# Designing a minibinder for methylated-DNA--[protein]-cysteine S-methyltransferase

The target is methylated-DNA--[protein]-cysteine S-methyltransferase.

Target sequence: MALSVWGRVFNMETCIRTPIGWLLIDYKDEVVERIRFSDTPLDCVEANTKVINELRAYFAGKLTQFTVKPKLPTNSLHRKVYEVLLHIPYGKTCSYSEVAQLVGSTPRGVARIIARNPIPIIIPCHRVVYKTGNIGGYSGGVWRKRFLLELESTTLNLPTGG

Starting binder sequence: QAEELEEMLEEIREEMEFAKRFKGNALEWAREEGGDEEGEIDLERAIKARFDNLYEELQEEYNEVLEELEEEEEEEEEQ

Here is the predicted structure of the unmutated complex.
């Protein structure tokens, strides 16, 4: 029940157009609670918020570390997984096996948790690949994962404007 | 087997179609967001390069799976 007779839940919603489609963002008190991809335009208003400003800078190749905070789950294993992801540096990757070892789980179990990441990009699930180099799946579509990895790997080689 | 490889080809082709469709959107985004200030990143050129690299990677993957399918079909014909 988003709105009740007592008043409304103070969750805010905004969106942004990006090179990989549209992002729908739920946030509360400057904490990001969810990001969802859309293949089609959203009837949206881009709010002047920290998350929008940082996402814009990220896609422009001007931001390598988010300072906006994602909401982490209370489930201890899910929380541990996302905390590991948050420490994977920009432009680097980890394997599913490495993440599993760090949190005391299996690669398959970790992969399921990663696939359910409610806040992609900011919690950088795209930075987890197979040890073989196989990119793996992505809930927003594998092409988005490829784009994000390419963006991060080539940022230092971006051409300057004329 | 051949059926599995054919399914993989279809999935890669769908990714290539999505990438091609969104390249136009991404270039429009770059034109609207890109600055023309000295020393600023040329977003349009960067976006074009990223989609070209993305498409090249998908093409390579497609060709590898296609070669595996053709090899498997040749083996079946020889049996």
């Amino acid at each position: 029940m988003a709105l009740s007779v007592w008043g409304r839940v103070f969750n805010m919603e905004t969106c942004i157009r990006t090179p990989i489609g549209w992002l729908l963002i739920d946030y509360k008190d400057e904490v990001v609670e969810r990001i969802r991809f859309s293949d089609t335009p959203l009837d949206c208003v881009e709010a002047n918020t920290k998350v929008i400003n940082e996402l814009r800078a990220y896609f422009a190749g001007k931001l390598t570390q988010f300072t906006v905070k994602p909401k982490l789950p209370t489930n201890s294993l899910h929380r541990k997984v996302y905390e590991v992801l948050l420490h994977i540096p920009y432009g680097k990757t980890c394997s599913y096996s490495e993440v599993a070892q760090l949190v005391g789980s299996t690669p398959r179990g970790v992969a399921r948790i990663i696939a359910r990441n409610p806040i992609p990009i900011i919690i950088p699930c795209h930075r987890v690949v197979y040890k073989t180099g196989n990119i793996g799946g992505y809930s927003g579509g594998v092409w988005r994962k490829r784009f994000l990895l390419e963006l991060e790997s080539t940022t230092l080689n971006l051409p300057t404007g004329g | 087997q051949a059926e599995e490889l054919e399914e993989m080809l279809e999935e890669i082709r769908e990714e290539m179609e999505f990438a091609k469709r969104f390249k136009g959107n991404a270039l429009e985004w770059a034109r609207e967001e890109g600055g023309d200030e000295e020393g600023e990143i040329d977003l349009e050129r960067a976006i074009k390069a990223r989609f070209d690299n993305l498409y090249e990677e998908l093409q390579e993957e497609y060709n590898e799976v296609l070669e595996e399918l053709e090899e498997e079909e040749e083996e079946e014909e020889e049996q």

All structures and outcomes here are computed rather than measured, so they may be mistaken.

## Contacts along the two helices

The starting binder is the first template, the best design so far, on which mutations are made. Its Leu43, in helix 2, rests against target Ala60. Is Leu43Tyr expected to keep, gain or lose binding?

It is likely to lose binding heavily. No reliable complex emerges, perhaps because tyrosine is too bulky here.

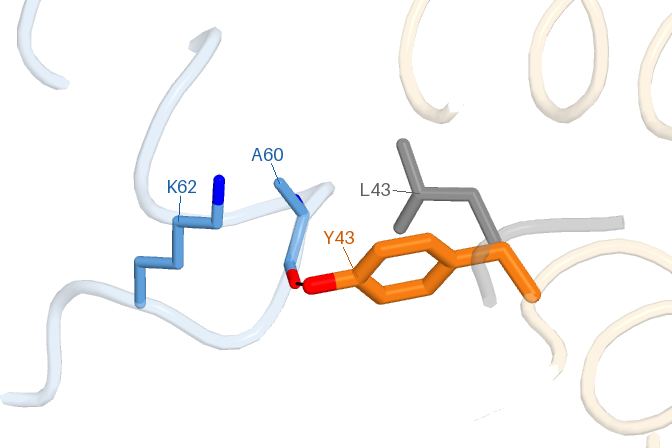
Leu43Tyr near target Ala60 and Lys62, with the old side chain gray, the new one orange and target residues blue. Here and below, any dashes link polar atoms that lie close in one sampled model; the description keeps to bonds found in a majority of the models.

Binder Glu15, in helix 1, touches target Val142 and forms a salt bridge with target Arg146, which binder Leu58 meets from helix 2. Is Glu15Arg with Leu58His better, worse or the same for binding?

Far worse, the prediction says, with no dependable placement. Arg15 may repel target Arg146, though either mutation could be responsible.

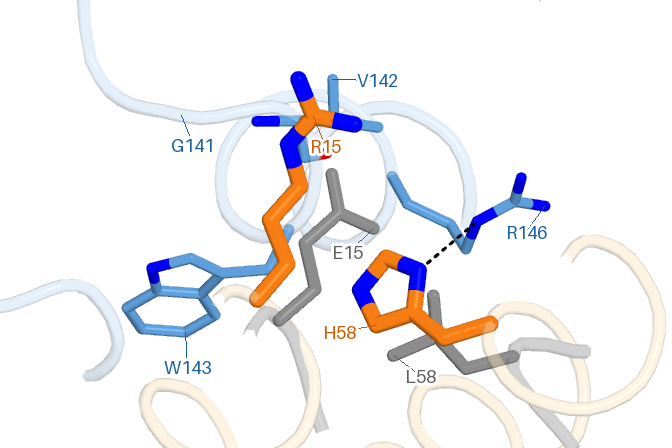
Glu15Arg and Leu58His near target Val142, Trp143 and Arg146.

Binder Trp29, in helix 1, lies against target Arg17, Thr18, Pro19, Phe59 and Ala60 and hydrogen-bonds to the Arg17 backbone. Binder Leu58 touches target Arg146. Does Trp29Phe with Leu58Trp reduce affinity?

Yes, predicted affinity drops sharply, and the binder's position becomes uncertain. Phenylalanine covers less surface and cannot donate that hydrogen bond, a plausible cause, although Leu58Trp may contribute.

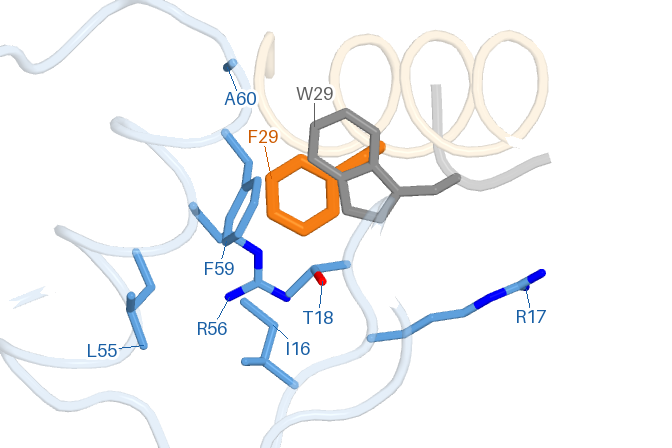
Trp29Phe near target Arg17, Thr18, Phe59 and Ala60.

Binder Glu32, in helix 1, pairs with target Arg17. Binder Glu57, in helix 2, pairs with target Arg146 but sits near the target's like-charged Glu150. Will Glu32Asp with Glu57Arg let the binder engage more strongly?

No, it is expected to engage about as strongly, and the template stays. Asp32 keeps its salt bridge while Arg57 pairs with target Glu150, so one ion pair may simply replace another.

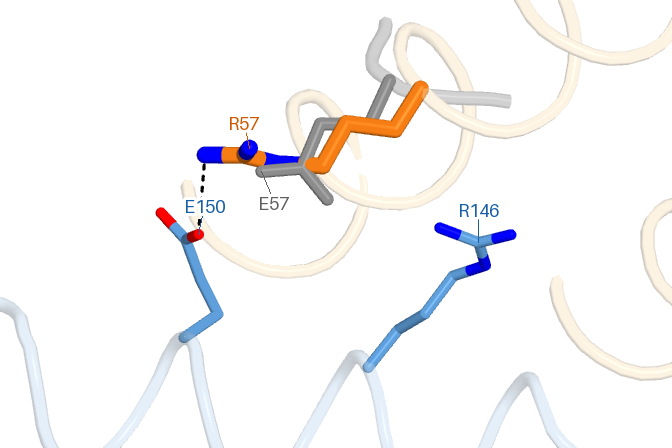
Glu57Arg beside target Arg146 and Glu150.

Binder Glu15 and Glu57 both pair with target Arg146, and Glu15 also touches target Val142. What does Glu15Asn with Glu57Ala do to complex formation?

Complex formation is predicted to be strongly favored, and this design becomes the template. Asn15 hydrogen-bonds to the backbone of target Val142 and Trp143 and leans on Trp143, while Ala57 touches target Arg146. The new bonds and less repulsion from target Glu150 may together outweigh the lost salt bridges.

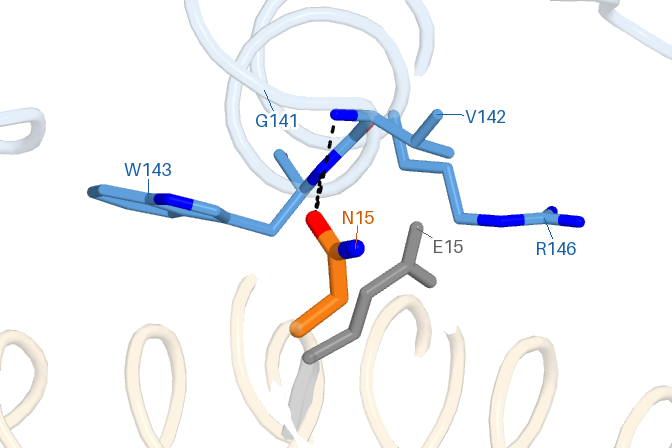
Glu15Asn near target Val142, Trp143 and Arg146.

## Around target Arg17, Pro19 and Ala60

In helix 1, binder Asn25 hydrogen-bonds to target Arg17 and the Thr18 backbone, while binder Glu28 lies against that arginine in a salt bridge. Should Asn25Gln with Glu28Asn keep, gain or lose binding?

It is likely to lose binding. Both new residues only graze target Arg17, and packing is lost between binder Phe22 and target Trp22, and between binder Trp29 and target Ala60. This polar cluster may depend on both length and charge.

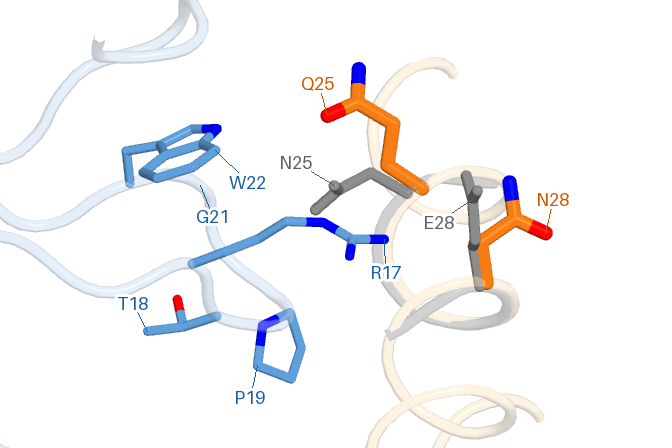
Asn25Gln and Glu28Asn near target Arg17, Thr18 and Trp22.

Binder Asn25 bonds to target Arg17 and Thr18, and binder Ala57 touches target Arg146. Is Asn25Gln with Ala57Arg better than the template, worse or the same?

Predicted binding is worse. Gln25 hardly meets target Arg17, and Arg57 only brushes target Arg146 and Glu150. Binder Asn15 gains contact with target Val142, but binder Glu28 loses its salt bridge, and the same Phe22 and Trp29 contacts disappear. Asn25Gln, shared with the previous design, is the likelier cause.

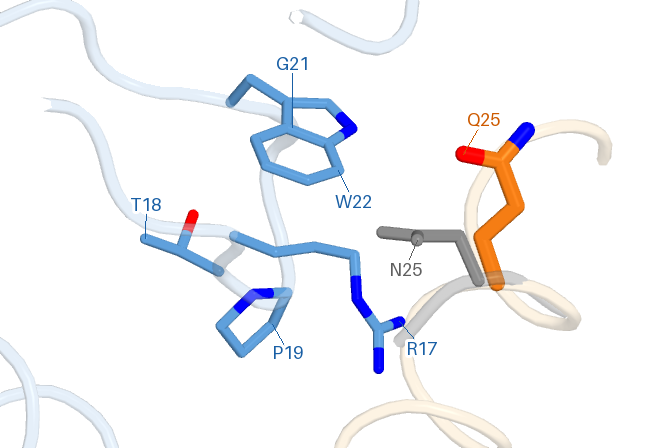
Asn25Gln near target Arg17, Thr18 and Trp22.

Binder Ala26 and Ile47 meet target Pro19 from different helices, and Ile47 also touches target Phe147. Does Ala26Trp with Ile47Leu reduce affinity?

Yes, computed affinity falls steeply, leaving no trustworthy arrangement. Tryptophan probably overfills the space beside target Pro19, though leucine's different branching could matter too.

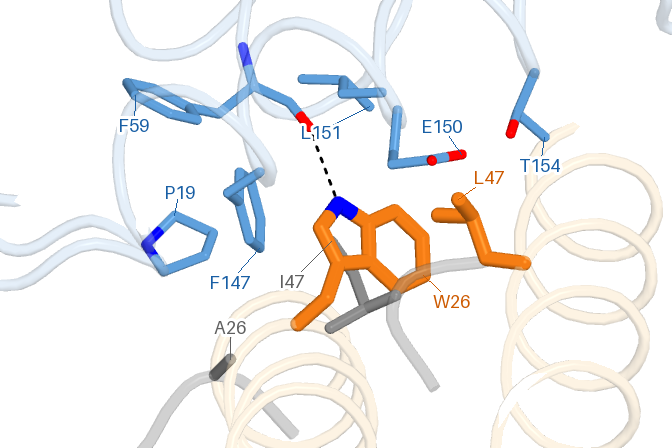
Ala26Trp and Ile47Leu near target Pro19 and Phe147.

Binder Leu43 still sits against target Ala60. Will Leu43Phe make the binder engage more strongly?

No, far less strongly in the prediction, which finds no convincing complex. Since tyrosine fares similarly, the trouble is probably the ring's bulk rather than the hydroxyl.

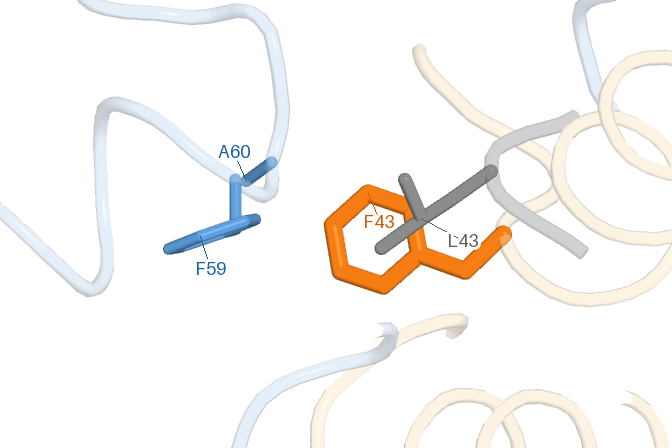
Leu43Phe beside target Phe59 and Ala60.

## Along the target helix bearing Arg146 and Phe147

Binder Glu61, in helix 2, forms a salt bridge with target Arg146. How does Glu61Lys affect complex formation?

Complex formation is predicted to be disfavored. Lys61 only skims target Asn134, and the lost attraction to target Arg146 is the likely reason.

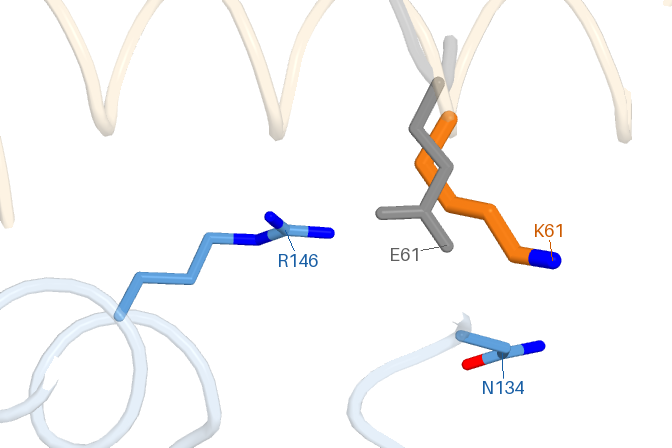
Glu61Lys near target Asn134 and Arg146.

In helix 2, binder Arg50 lies along target Phe147, Glu150 and Leu151 and hydrogen-bonds to target Thr154 and Thr155. Binder Leu54 touches the same phenylalanine. Is Arg50Asp with Leu54Phe expected to keep, gain or lose binding?

A large loss is expected, and the binder cannot be placed reliably. Aspartate may be repelled by target Glu150, or the added ring may crowd the interface.

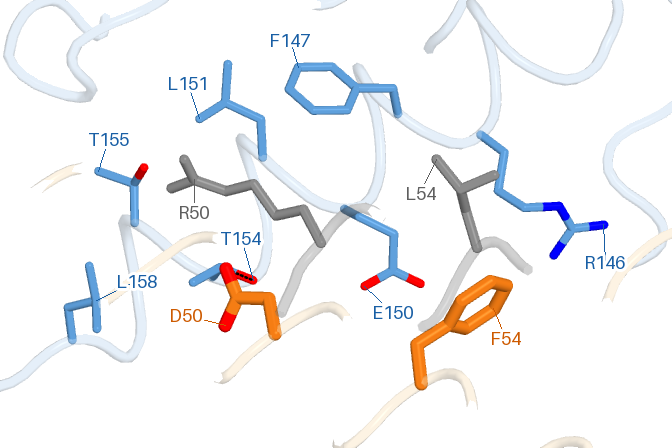
Arg50Asp and Leu54Phe near target Phe147, Glu150 and Leu151.

The template retains those Arg50 contacts, and its Leu58 touches target Arg146. Is Arg50Lys with Leu58Val better, worse or the same for binding?

It is predicted to be far worse. Lys50 keeps target Glu150, Leu151 and Thr154 but loses Phe147 and Thr155, while Val58 still reaches target Arg146. Binder Asn25 gains contact with target Trp22, but binder Ile47 leaves target Pro19 and Phe147. That loosened hydrophobic packing may explain the cost of two conservative mutations.

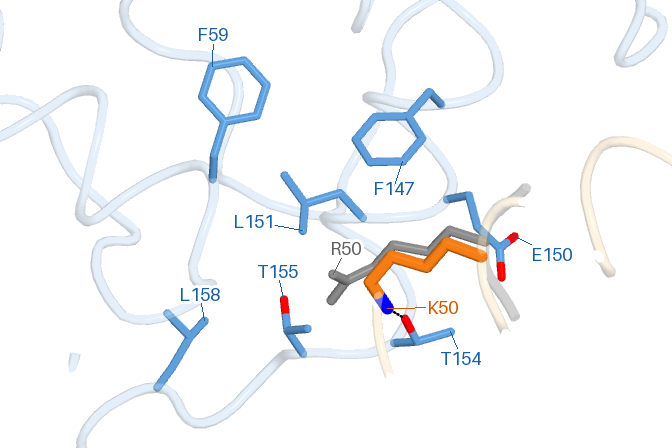
Arg50Lys near target Phe147, Glu150, Leu151 and Thr154.

Binder Leu58 rests only on target Arg146. Does Leu58Phe reduce affinity?

No, it raises predicted affinity, and this design becomes the template. Phe58 keeps target Arg146 and also reaches Val142 and Trp143. The broader packing apparently outweighs contacts lost between binder Phe18 and target Asp39, and between binder Phe22 and target Trp22.

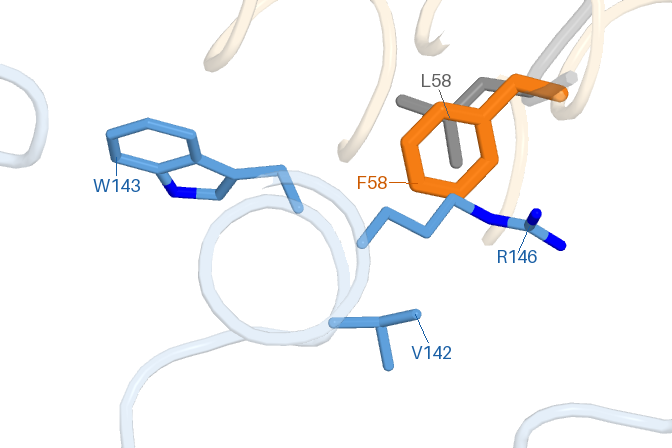
Leu58Phe beside target Val142, Trp143 and Arg146.

Binder Leu54 now touches target Arg146 and Phe147, while binder Glu61 pairs with that arginine. Will Leu54Ala with Glu61Lys let the binder engage more strongly?

No, modelled engagement is much weaker. Ala54 keeps only target Arg146, and Lys61 finds no lasting partner. Hydrogen bonds also vanish from binder Asn25 to target Arg17 and Thr18, and from binder Asn53 to target Glu150. Glu61Lys is unfavorable alone, and trimming Leu54 probably adds to the damage.

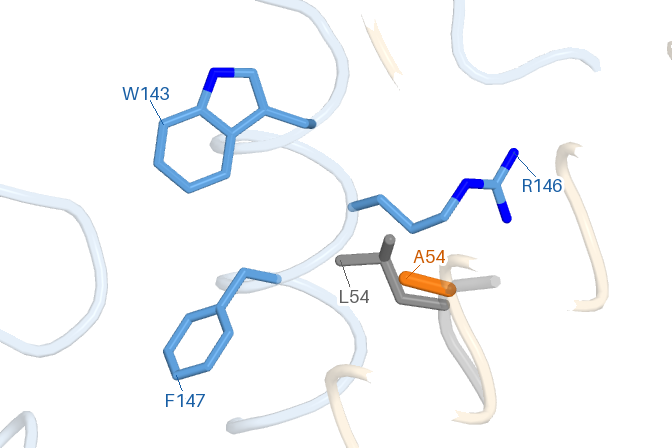
Leu54Ala near target Arg146 and Phe147.

## Around target Arg17, Trp143 and Arg146

Binder Glu32 pairs with target Arg17, and binder Ala57 now scarcely reaches target Arg146. What effect does Glu32Asp with Ala57Lys have on complex formation?

It is predicted to leave complex formation about unchanged, so the template stays. Asp32 keeps the salt bridge, Lys57 lies against target Arg146, and binder Asn25 adds a backbone hydrogen bond to target Arg17. Both mutated positions seem fairly tolerant.

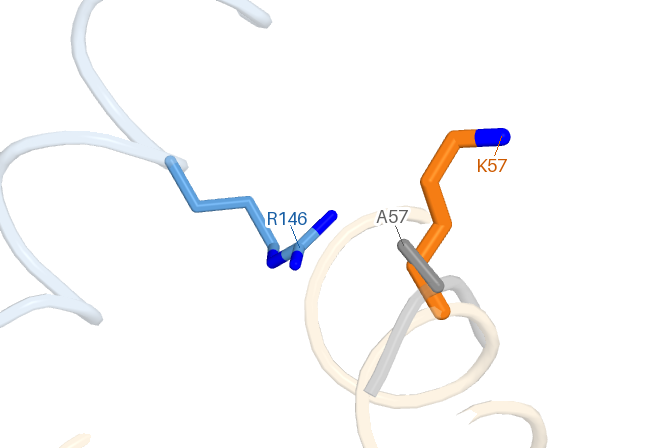
Ala57Lys beside target Arg146.

Binder Phe18, in helix 1, touches target Trp143. Binder Arg50 covers target Phe147, Glu150 and Leu151 and hydrogen-bonds to target Thr154. Should Phe18Met with Arg50Ile keep, gain or lose binding?

It is likely to gain binding, and this design becomes the template. Met18 reaches target Asp39 as well as Trp143, Ile50 keeps the packing without the hydrogen bond, and binder Asn25 gains a backbone bond to target Arg17. Methionine's flexibility, isoleucine's nonpolar surface or both may help.

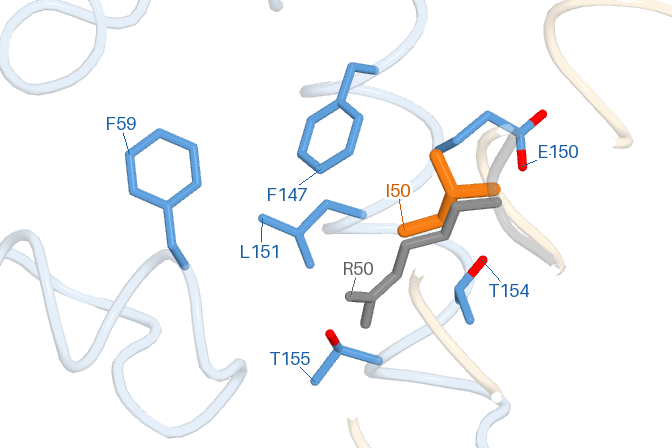
Arg50Ile near target Phe147, Glu150 and Leu151.

In helix 1, binder Ala19 lightly brushes target Trp143, and binder Glu32 pairs with target Arg17. Is Ala19Gly with Glu32Asp better than the template, worse or the same?

Computed binding is far worse, with no credible complex. Because Glu32Asp appears in two roughly neutral designs, suspicion falls on glycine, which tends to destabilize helices. The contacts alone do not explain the result.

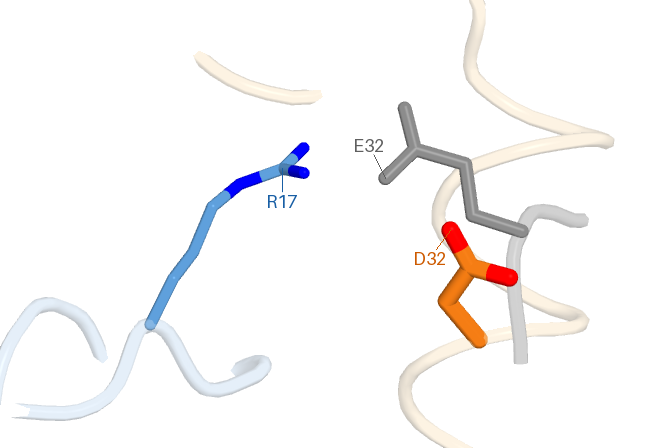
Glu32Asp beside target Arg17, with the variant laid onto the template's pose.

## What this target wants from a binder

The best design carries Glu15Asn, Phe18Met, Arg50Ile, Glu57Ala and Leu58Phe. It is predicted to bind far better than the starting binder, through a confidently modelled interface.

Final binder sequence: QAEELEEMLEEIRENMEMAKRFKGNALEWAREEGGDEEGEIDLERAIKAIFDNLYEAFQEEYNEVLEELEEEEEEEEEQ

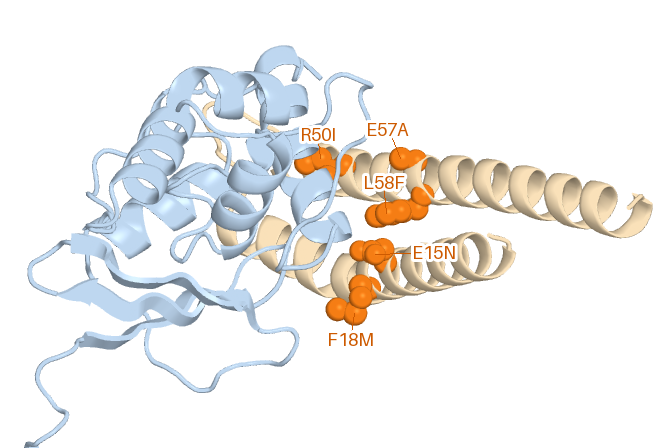
The whole final complex, with the target pale blue, the binder pale orange and side chains that differ from the start as orange spheres.

On binder helix 1, the predictions favor Asn15 for bonding to the backbone of target Val142 and Trp143, with nonpolar Met18 and Phe22 against that tryptophan. Around target Arg17 and Pro19, they favor keeping the binder's short polar Asn25, small Ala26, broad Trp29 and acids at 28 and 32.

On binder helix 2, they favor Leu43 against target Ala60, aliphatic residues at 47, 50 and 54 around target Phe147, Phe58 across target Val142, Trp143 and Arg146, and Glu61 paired with that arginine. Binder position 57 seems permissive.

The predictions argue against aromatic rings at binder position 43 and lysine at 61. Less certainly, since these mutations come in pairs, they also discourage arginine at 15, glycine at 19, glutamine at 25, tryptophan at 26, phenylalanine at 29, aspartate or lysine at 50, and alanine at 54.